How does a small protein get a grip on a site where greasy and charged side chains lie close together? The target, a bacterial GNAT family N-acetyltransferase, offers leucines and aromatic rings interspersed with acidic and basic residues. A binder has to cover the nonpolar surfaces while leaving the polar groups either a partner or access to water.

The target sequence: MDYTIRAGEKKDFPKILDYIKELADFENALENVTNSVEKMEDESQYFKTFVVENQEGEIVAFALYFFAYFTWIGKSLYLDDLYIDKKHRRKGIASALINKIMEVAKSENCKRVRWQVLDWNVDAIELYKKANARLDYEWVNCDYDEEGIKNYKNI

The starting binder, a 63-residue miniprotein: MEYFLFISREHYEALKRLADGMSAEEFVRYHLEFYEVDPGDEEAYEFFKRAYERLREEVERER

Co-folded model of the target and the binder:
Amino acid sequence: MDYTIRAGEKKDFPKILDYIKELADFENALENVTNSVEKMEDESQYFKTFVVENQEGEIVAFALYFFAYFTWIGKSLYLDDLYIDKKHRRKGIASALINKIMEVAKSENCKRVRWQVLDWNVDAIELYKKANARLDYEWVNCDYDEEGIKNYKNI
Amino acid sequence: MEYFLFISREHYEALKRLADGMSAEEFVRYHLEFYEVDPGDEEAYEFFKRAYERLREEVERER
């Protein structure tokens, strides 16, 4: 494997955002990507990343995570996104990124690592089961988008 | 299979809109081409076909 995994830095945000935009453009949703390199830089205190570089120093994958706090157990890690360039898939990169995430969780004494997966993505679910992750189907996600927040009326 | 391991709500909503505007065959071919997957890769074909079916179910539920 001719890849290097390192902690991501602000200089990597343009490429990370390029990957997000490429996928969104393919899905006819580029206009829905409202994030920017400037926003990522201004809000970098809210997340951390790993990037994967090939031998030429090109970024071919990334993972994005943040620390969270849960009232009963304390500090935890949430893995929000993991993306691999389509030309570099099926080369062990996803597993290597997940291993780095678990290394961080261990070194930070996290009490949980959490992420979500679509309930119909049976291949991903089988991967996580083989890795002995606990699956929890009982919770409903509740949210407001930005407009919902702005229009919220006290109940 | 490393498709959609992680997906945001925004990407999921975009996928639902694509599925609403495409046939199953169009949706599958569109994604196989994007990911540069061999058209004969039956596992990938079935993955995107199942994805289409589940996205269509959600689109219909929201109507």

Every structure and outcome here is computed, with no binding measurement behind it. The binder begins with an extended loop that reaches the target's strands, followed by three helices. Each candidate is made from, and compared with, the best design so far, called the template.

What happens when the binder's histidine 11 goes to asparagine, arginine 54 to valine and glutamate 58 to arginine? The candidate is about as likely to bind as before, by the model, so the template stays. Asn11, in the first helix, keeps the contact with target Leu23 and adds a hydrogen bond to Glu27. In the third helix, Val54 rests on target Trp120 as the arginine did, and Arg58 gains a salt bridge to Asp119. Losses elsewhere, including binder Phe34's backbone hydrogen bond to target Lys86, may offset these gains.

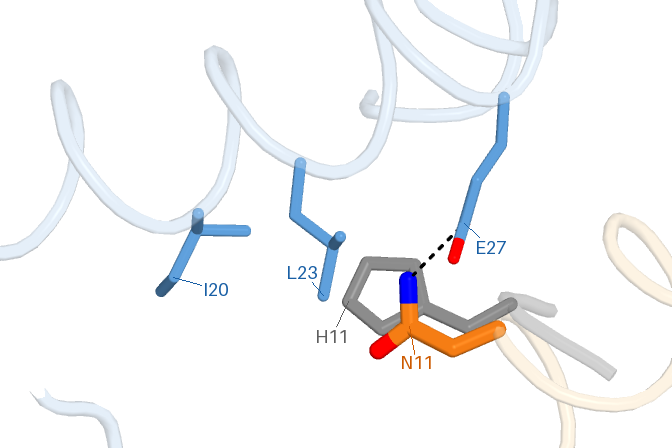
Histidine 11 to asparagine near target Ile20, Leu23 and Glu27, with the old side chain gray, the new one orange and the target's residues blue. Dashes in these pictures mark polar contacts in a single prediction; some don't hold up in repeat predictions, and the text doesn't count them.

How does the design respond to changing phenylalanine 6 to isoleucine and tyrosine 12 to leucine? It is expected to be a stronger binder, and becomes the template. Ile6, in the opening loop, meets the same target residues as the ring did: Leu79, Asp81, Leu82 and Trp115. Leu12, in the first helix, stays against target Leu118 but gives up Trp120. Compact aliphatic side chains may fit these surfaces more comfortably, though neither substitution is tested alone.

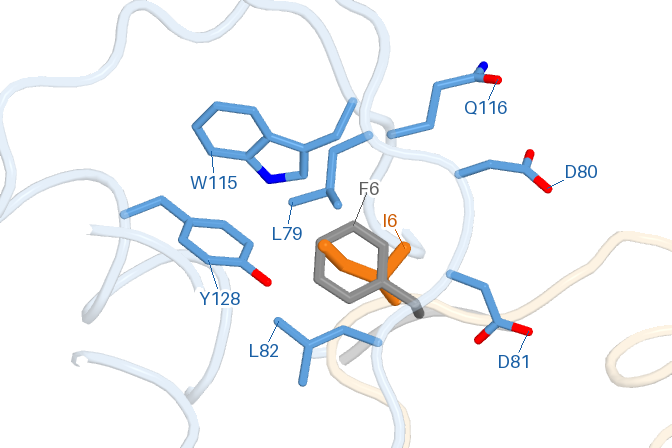
Phenylalanine 6 to isoleucine among target Leu79, Asp81, Leu82 and Trp115.

What about leucine 55 to tryptophan with glutamate 58 to arginine? This candidate is far less likely to bind, by the model, and is dropped. In the template's third helix, Leu55 touches target Trp120 and Glu58 has no lasting partner. The new complex cannot be placed reliably. Crowding by two large side chains is conceivable, but no contacts are available to show it.

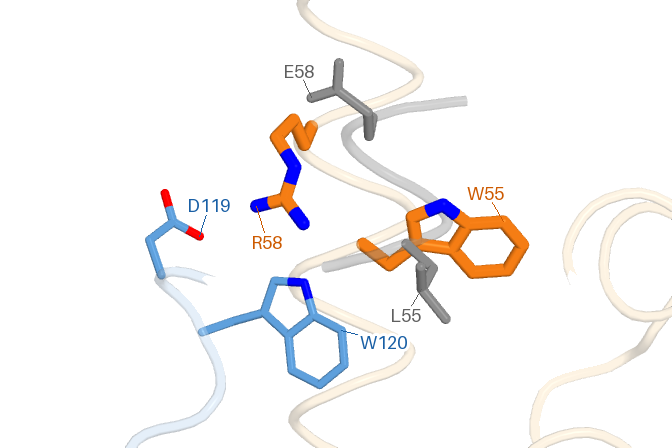
Leucine 55 to tryptophan and glutamate 58 to arginine, overlaid on the template's pose near target Asp119 and Trp120.

Where do tyrosine 35 to methionine and aspartate 41 to tryptophan lead? To what is expected to be a much weaker binder, with no dependable binding geometry. The template's Tyr35, in the second helix, only grazes target Leu23, Lys86 and Arg89, while its loop residue Asp41 forms a salt bridge with target Arg90. Tryptophan cannot supply that charge, a plausible cost, although the methionine may also contribute.

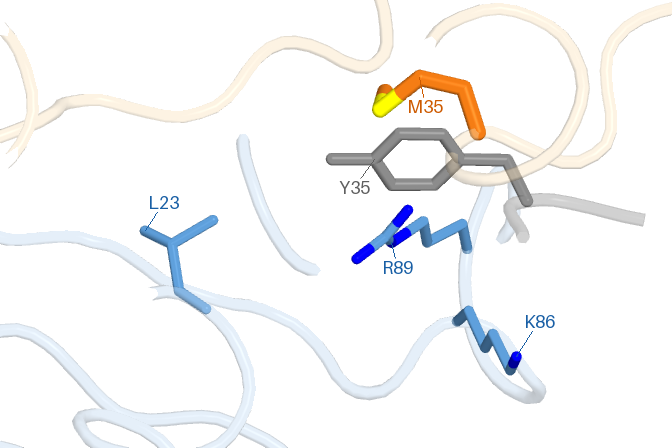
Tyrosine 35 to methionine beside target Leu23, Lys86 and Arg89.

What comes of glutamate 2 to proline, phenylalanine 4 to methionine and tyrosine 35 to phenylalanine? The candidate is less likely to bind, by the model, and is set aside. Position 2 trades a hydrogen bond to the backbone of target Arg90 for contact with Asp123 and Ala124. Met4 keeps the backbone hydrogen bond to target Asn121 but loses Phe4's contact with Trp120, while Phe35 settles against Arg89. The opening loop seems to shift, and its new contacts may not repay the lost ones.

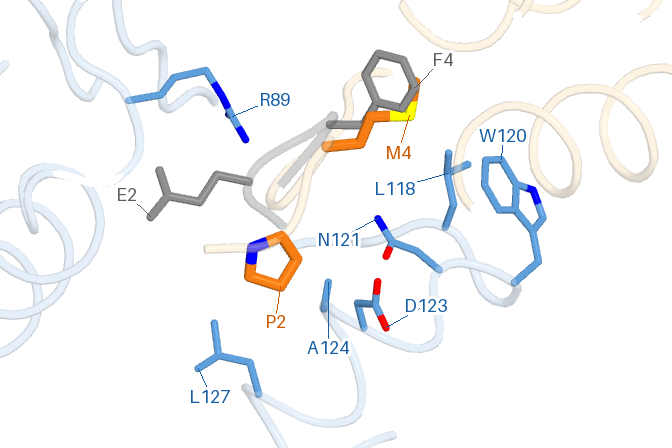
Glutamate 2 to proline and phenylalanine 4 to methionine near target Arg89, Trp120, Asn121, Asp123 and Ala124.

How does a candidate with phenylalanine 4 to histidine, tyrosine 30 to phenylalanine and arginine 54 to methionine fare? It is expected to be a far weaker binder, and its position on the target is unresolved. Histidine puts a more polar ring where Phe4 meets target Trp120. Phenylalanine lacks the hydroxyl that lets Tyr30, in the second helix, bond to the backbone of target Phe26. Methionine cannot make the salt bridge that Arg54 forms with target Asp119 in this template. The blame cannot be divided among them.

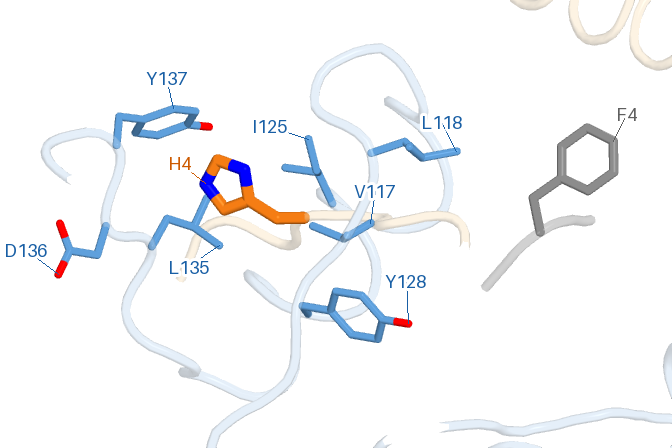
Phenylalanine 4 to histidine, overlaid on the template's pose, with target Val117, Leu118, Ile125 and Tyr128.

What is the effect of phenylalanine 4 to leucine plus isoleucine 6 to valine? By the model, binding is less likely, and no trustworthy arrangement of the complex emerges. Both side chains stay nonpolar but shrink, so they may cover less of target Trp120 and of the patch around Leu79, Leu82 and Trp115. The template is unchanged.

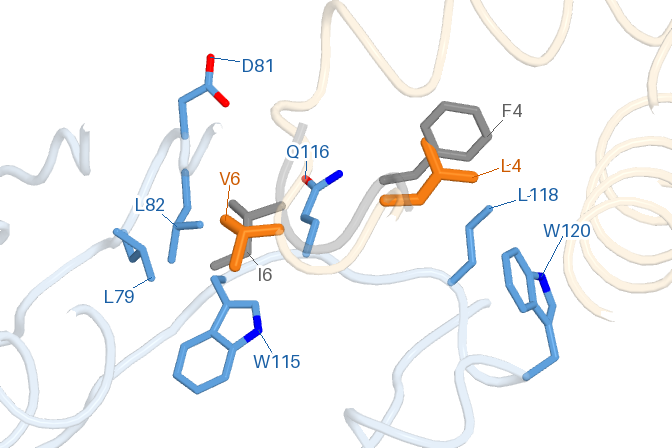
Isoleucine 6 to valine and phenylalanine 4 to leucine near target Leu79, Leu82, Trp115 and Trp120.

And if tyrosine 3 goes to arginine while phenylalanine 4 goes to leucine? A much weaker binder is expected, again without a reliable placement. The template's Tyr3 lies along target Arg89 and hydrogen bonds to it. An arginine there would bring like charges together, which could add to any cost of removing the ring at position 4.

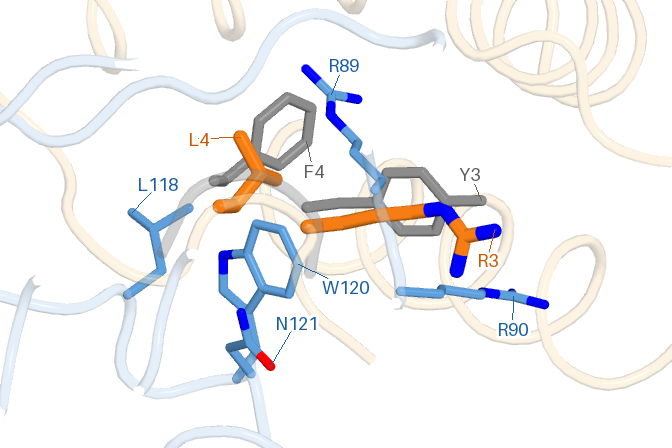
Tyrosine 3 to arginine and phenylalanine 4 to leucine near target Arg89, Arg90, Trp120 and Asn121.

What follows from tyrosine 30 to arginine, arginine 50 to valine and glutamate 58 to arginine? The candidate is more likely to bind, by the model, and all three substitutions pass into the template. Arg30 preserves the tyrosine's contact and backbone hydrogen bond with target Phe26, and adds a hydrogen bond to Asn28. Val50, in the third helix, has no steady partner, where the arginine only brushed target Trp120 and Val122. Arg58 takes over the salt bridge to target Asp119 from binder Arg54. Long hydrogen bond donors appear to suit positions 30 and 58, but the gain belongs to the set.

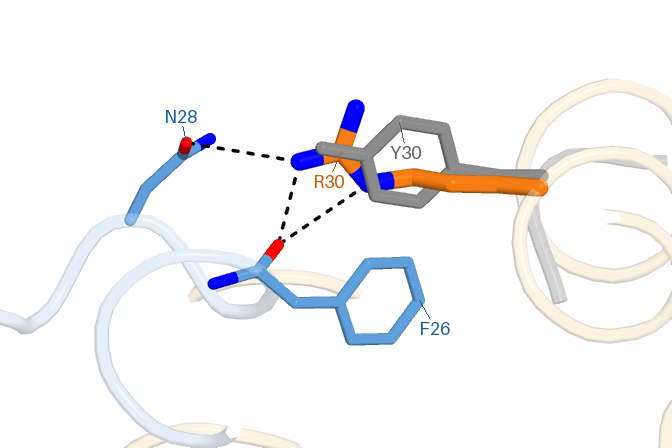
Tyrosine 30 to arginine beside target Phe26 and Asn28.

Does histidine 11 to asparagine with leucine 55 to tryptophan make a difference? The candidate is expected to be about as strong a binder, so neither is kept. His11 already hydrogen bonds to target Glu27 here, and Asn11 merely repeats its contacts. Trp55 meets target Trp120, as the leucine did. Binder Phe4 and Leu18 gain contacts with target Leu118 and Asn28, respectively, but the backbone hydrogen bond between binder Ile6 and target Leu82 disappears, perhaps cancelling the benefit.

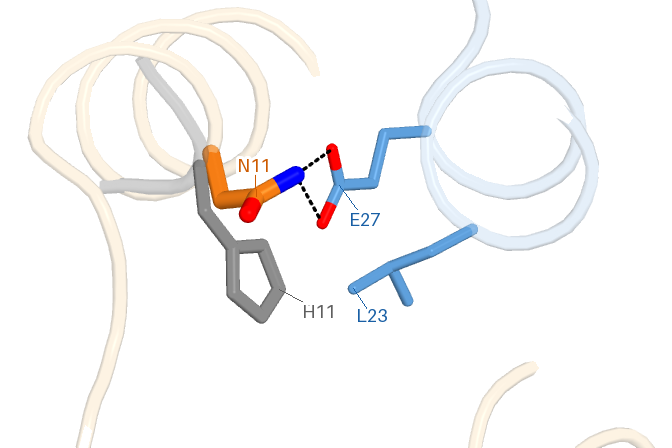
Histidine 11 to asparagine beside target Leu23 and Glu27.

What does the combination of histidine 11 to asparagine, valine 37 to glutamate and arginine 54 to valine do? It leaves the design far less likely to bind, by the model, with no credible docked structure. Asn11 and Val54 have both appeared in a candidate that held level, so suspicion falls on Glu37. Yet the template's Val37 sits in a loop without steady target contact, so the interface does not explain the result.

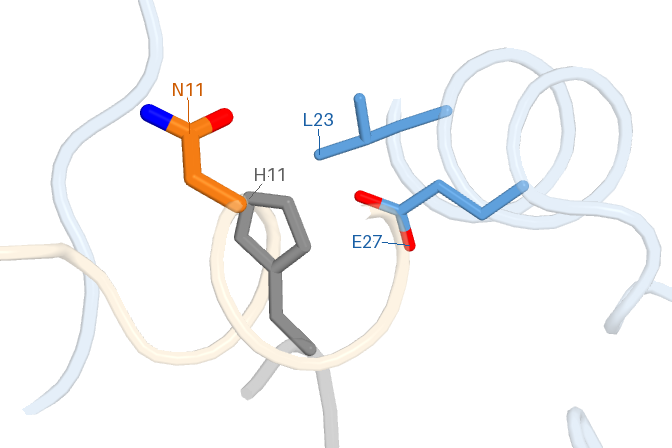
Histidine 11 to asparagine, overlaid on the template's pose near target Leu23 and Glu27.

How do histidine 11 to asparagine and tyrosine 52 to histidine work out? This is expected to be a much weaker binder, one whose placement is uncertain. Tyr52, in the third helix, has no regular contact with the target. It may support the binder's own fold, but that is a guess, and Asn11 cannot be cleared.

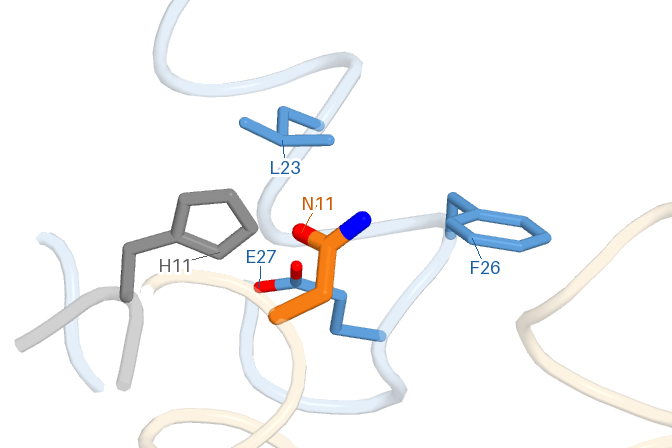
Histidine 11 to asparagine, overlaid on the template's pose, with target Leu23, Phe26 and Glu27.

What results from leucine 5 to methionine and alanine 51 to leucine? The model makes this candidate less likely to bind, and it is not kept. Met5 retains the leucine's contact with target Ala124 and backbone hydrogen bond to Tyr128, and now leans on Tyr128 too. Leu51 touches target Trp120, as the alanine did, but binder Phe4 and Leu55 lose that ring, and Ile6 loses its backbone bond to target Leu82. Extra bulk at position 51 may push its neighbours away.

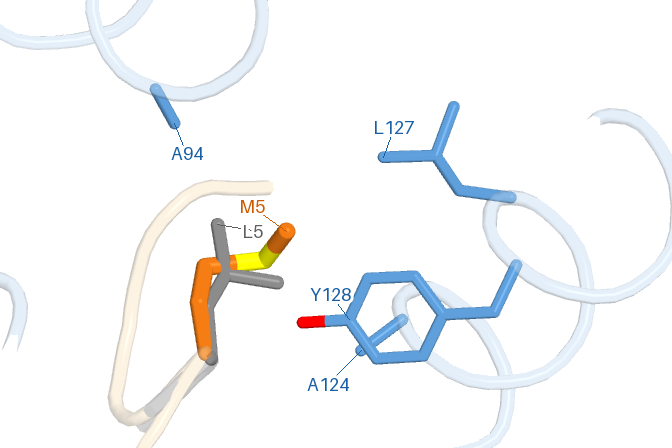
Leucine 5 to methionine among target Ala94, Ala124, Leu127 and Tyr128.

What of glutamate 2 to methionine with aspartate 41 to glutamate? A weaker binder is expected, so the template stands. Glu41 conserves the salt bridge to target Arg90. Met2 abandons the glutamate's hydrogen bond to the Arg90 backbone for target Asp123 and Leu127, and the backbone bond from binder Ile6 to target Leu82 is lost. As with proline, the loop seems to move once the glutamate is gone.

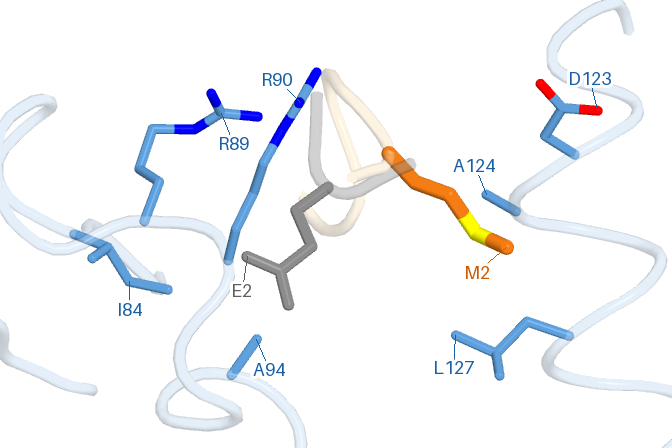
Glutamate 2 to methionine near target Arg89, Arg90, Asp123 and Leu127.

How does arginine 54 to valine pair with leucine 55 to tryptophan? The candidate is expected to be a far stronger binder and becomes the template. Both positions touch target Trp120 before and after. Binder Phe4 gains target Leu118 and binder Leu18 gains target Asn28, as in the previous Trp55 candidate, but this time Ile6 keeps its backbone bond. With Arg58 already serving target Asp119, a short valine may leave room for the large indole beside Trp120. Neither substitution has brought a gain in other company, which suggests, without proving, that they work together.

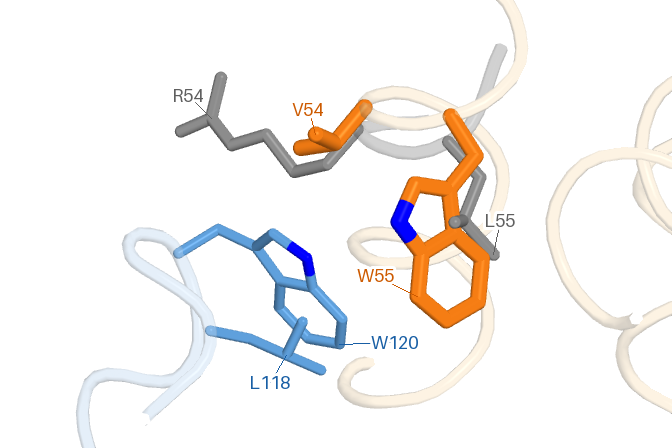
Leucine 55 to tryptophan and arginine 54 to valine beside target Leu118 and Trp120.

What happens with glutamate 2 to tyrosine and valine 50 to glutamate? Binding becomes less likely, by the model, and neither is adopted. Glu50 only skims target Trp120, like the valine. Tyr2 gives up the hydrogen bond to the backbone of target Arg90 for Asp123 and Leu127, and binder Ile6 loses both its contact with target Asp81 and its backbone bond to Leu82. The pattern resembles that of Met2, suggesting that the glutamate holds the loop in place.

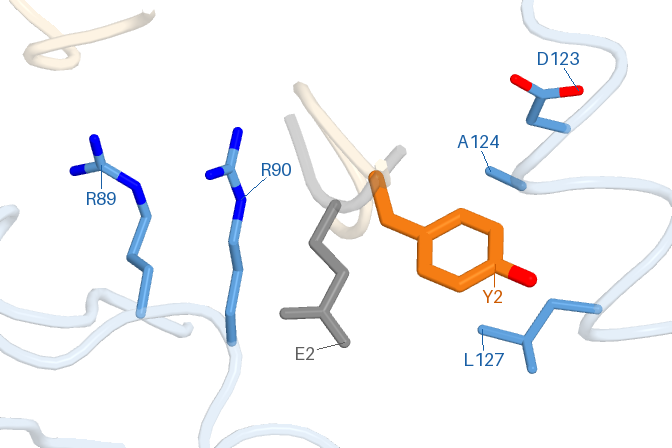
Glutamate 2 to tyrosine near target Arg89, Arg90, Asp123 and Leu127.

The best design overall is the template carrying Ile6, Leu12, Arg30, Val50, Val54, Trp55 and Arg58. It is expected to be a far stronger binder than the starting design, and its interface is modelled with confidence.

Its sequence: MEYFLIISREHLEALKRLADGMSAEEFVRRHLEFYEVDPGDEEAYEFFKVAYEVWRERVERER

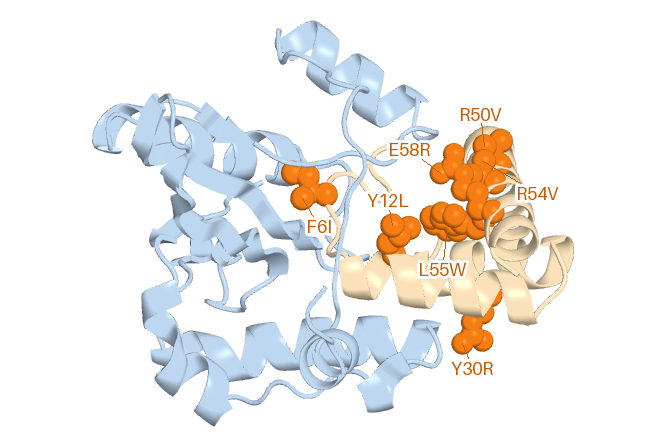
The whole final complex, with the target pale blue, the binder pale orange and the side chains that differ from the start as orange spheres.

What, then, does this target want? The predictions favor an extended loop whose backbone bonds to target Asn121, Tyr128 and Leu82. Along it they favor glutamate at binder position 2, aromatic rings at 3 and 4, and isoleucine at 6, against target Leu79, Leu82 and Trp115. They favor leucine at 12 for target Leu118, and a nonpolar cradle for target Trp120 made of the binder's Phe4, Phe47, small Ala51 and Val54, and large Trp55. Around these, they favor hydrogen bond donors at 11 and 30 for target Glu27 and the Phe26 backbone, and arginines at 9 and 58 for target Asp143 and Asp119.

Since substitutions always come in groups, the cautions are inferences. The predictions disfavor replacing the binder's Glu2 or Phe4, putting a positive charge beside target Arg89, removing the acid at position 41 and enlarging Ala51. They also counsel care at positions such as 37 and 52, which make no steady contact with the target yet are altered in candidates expected to be much weaker binders.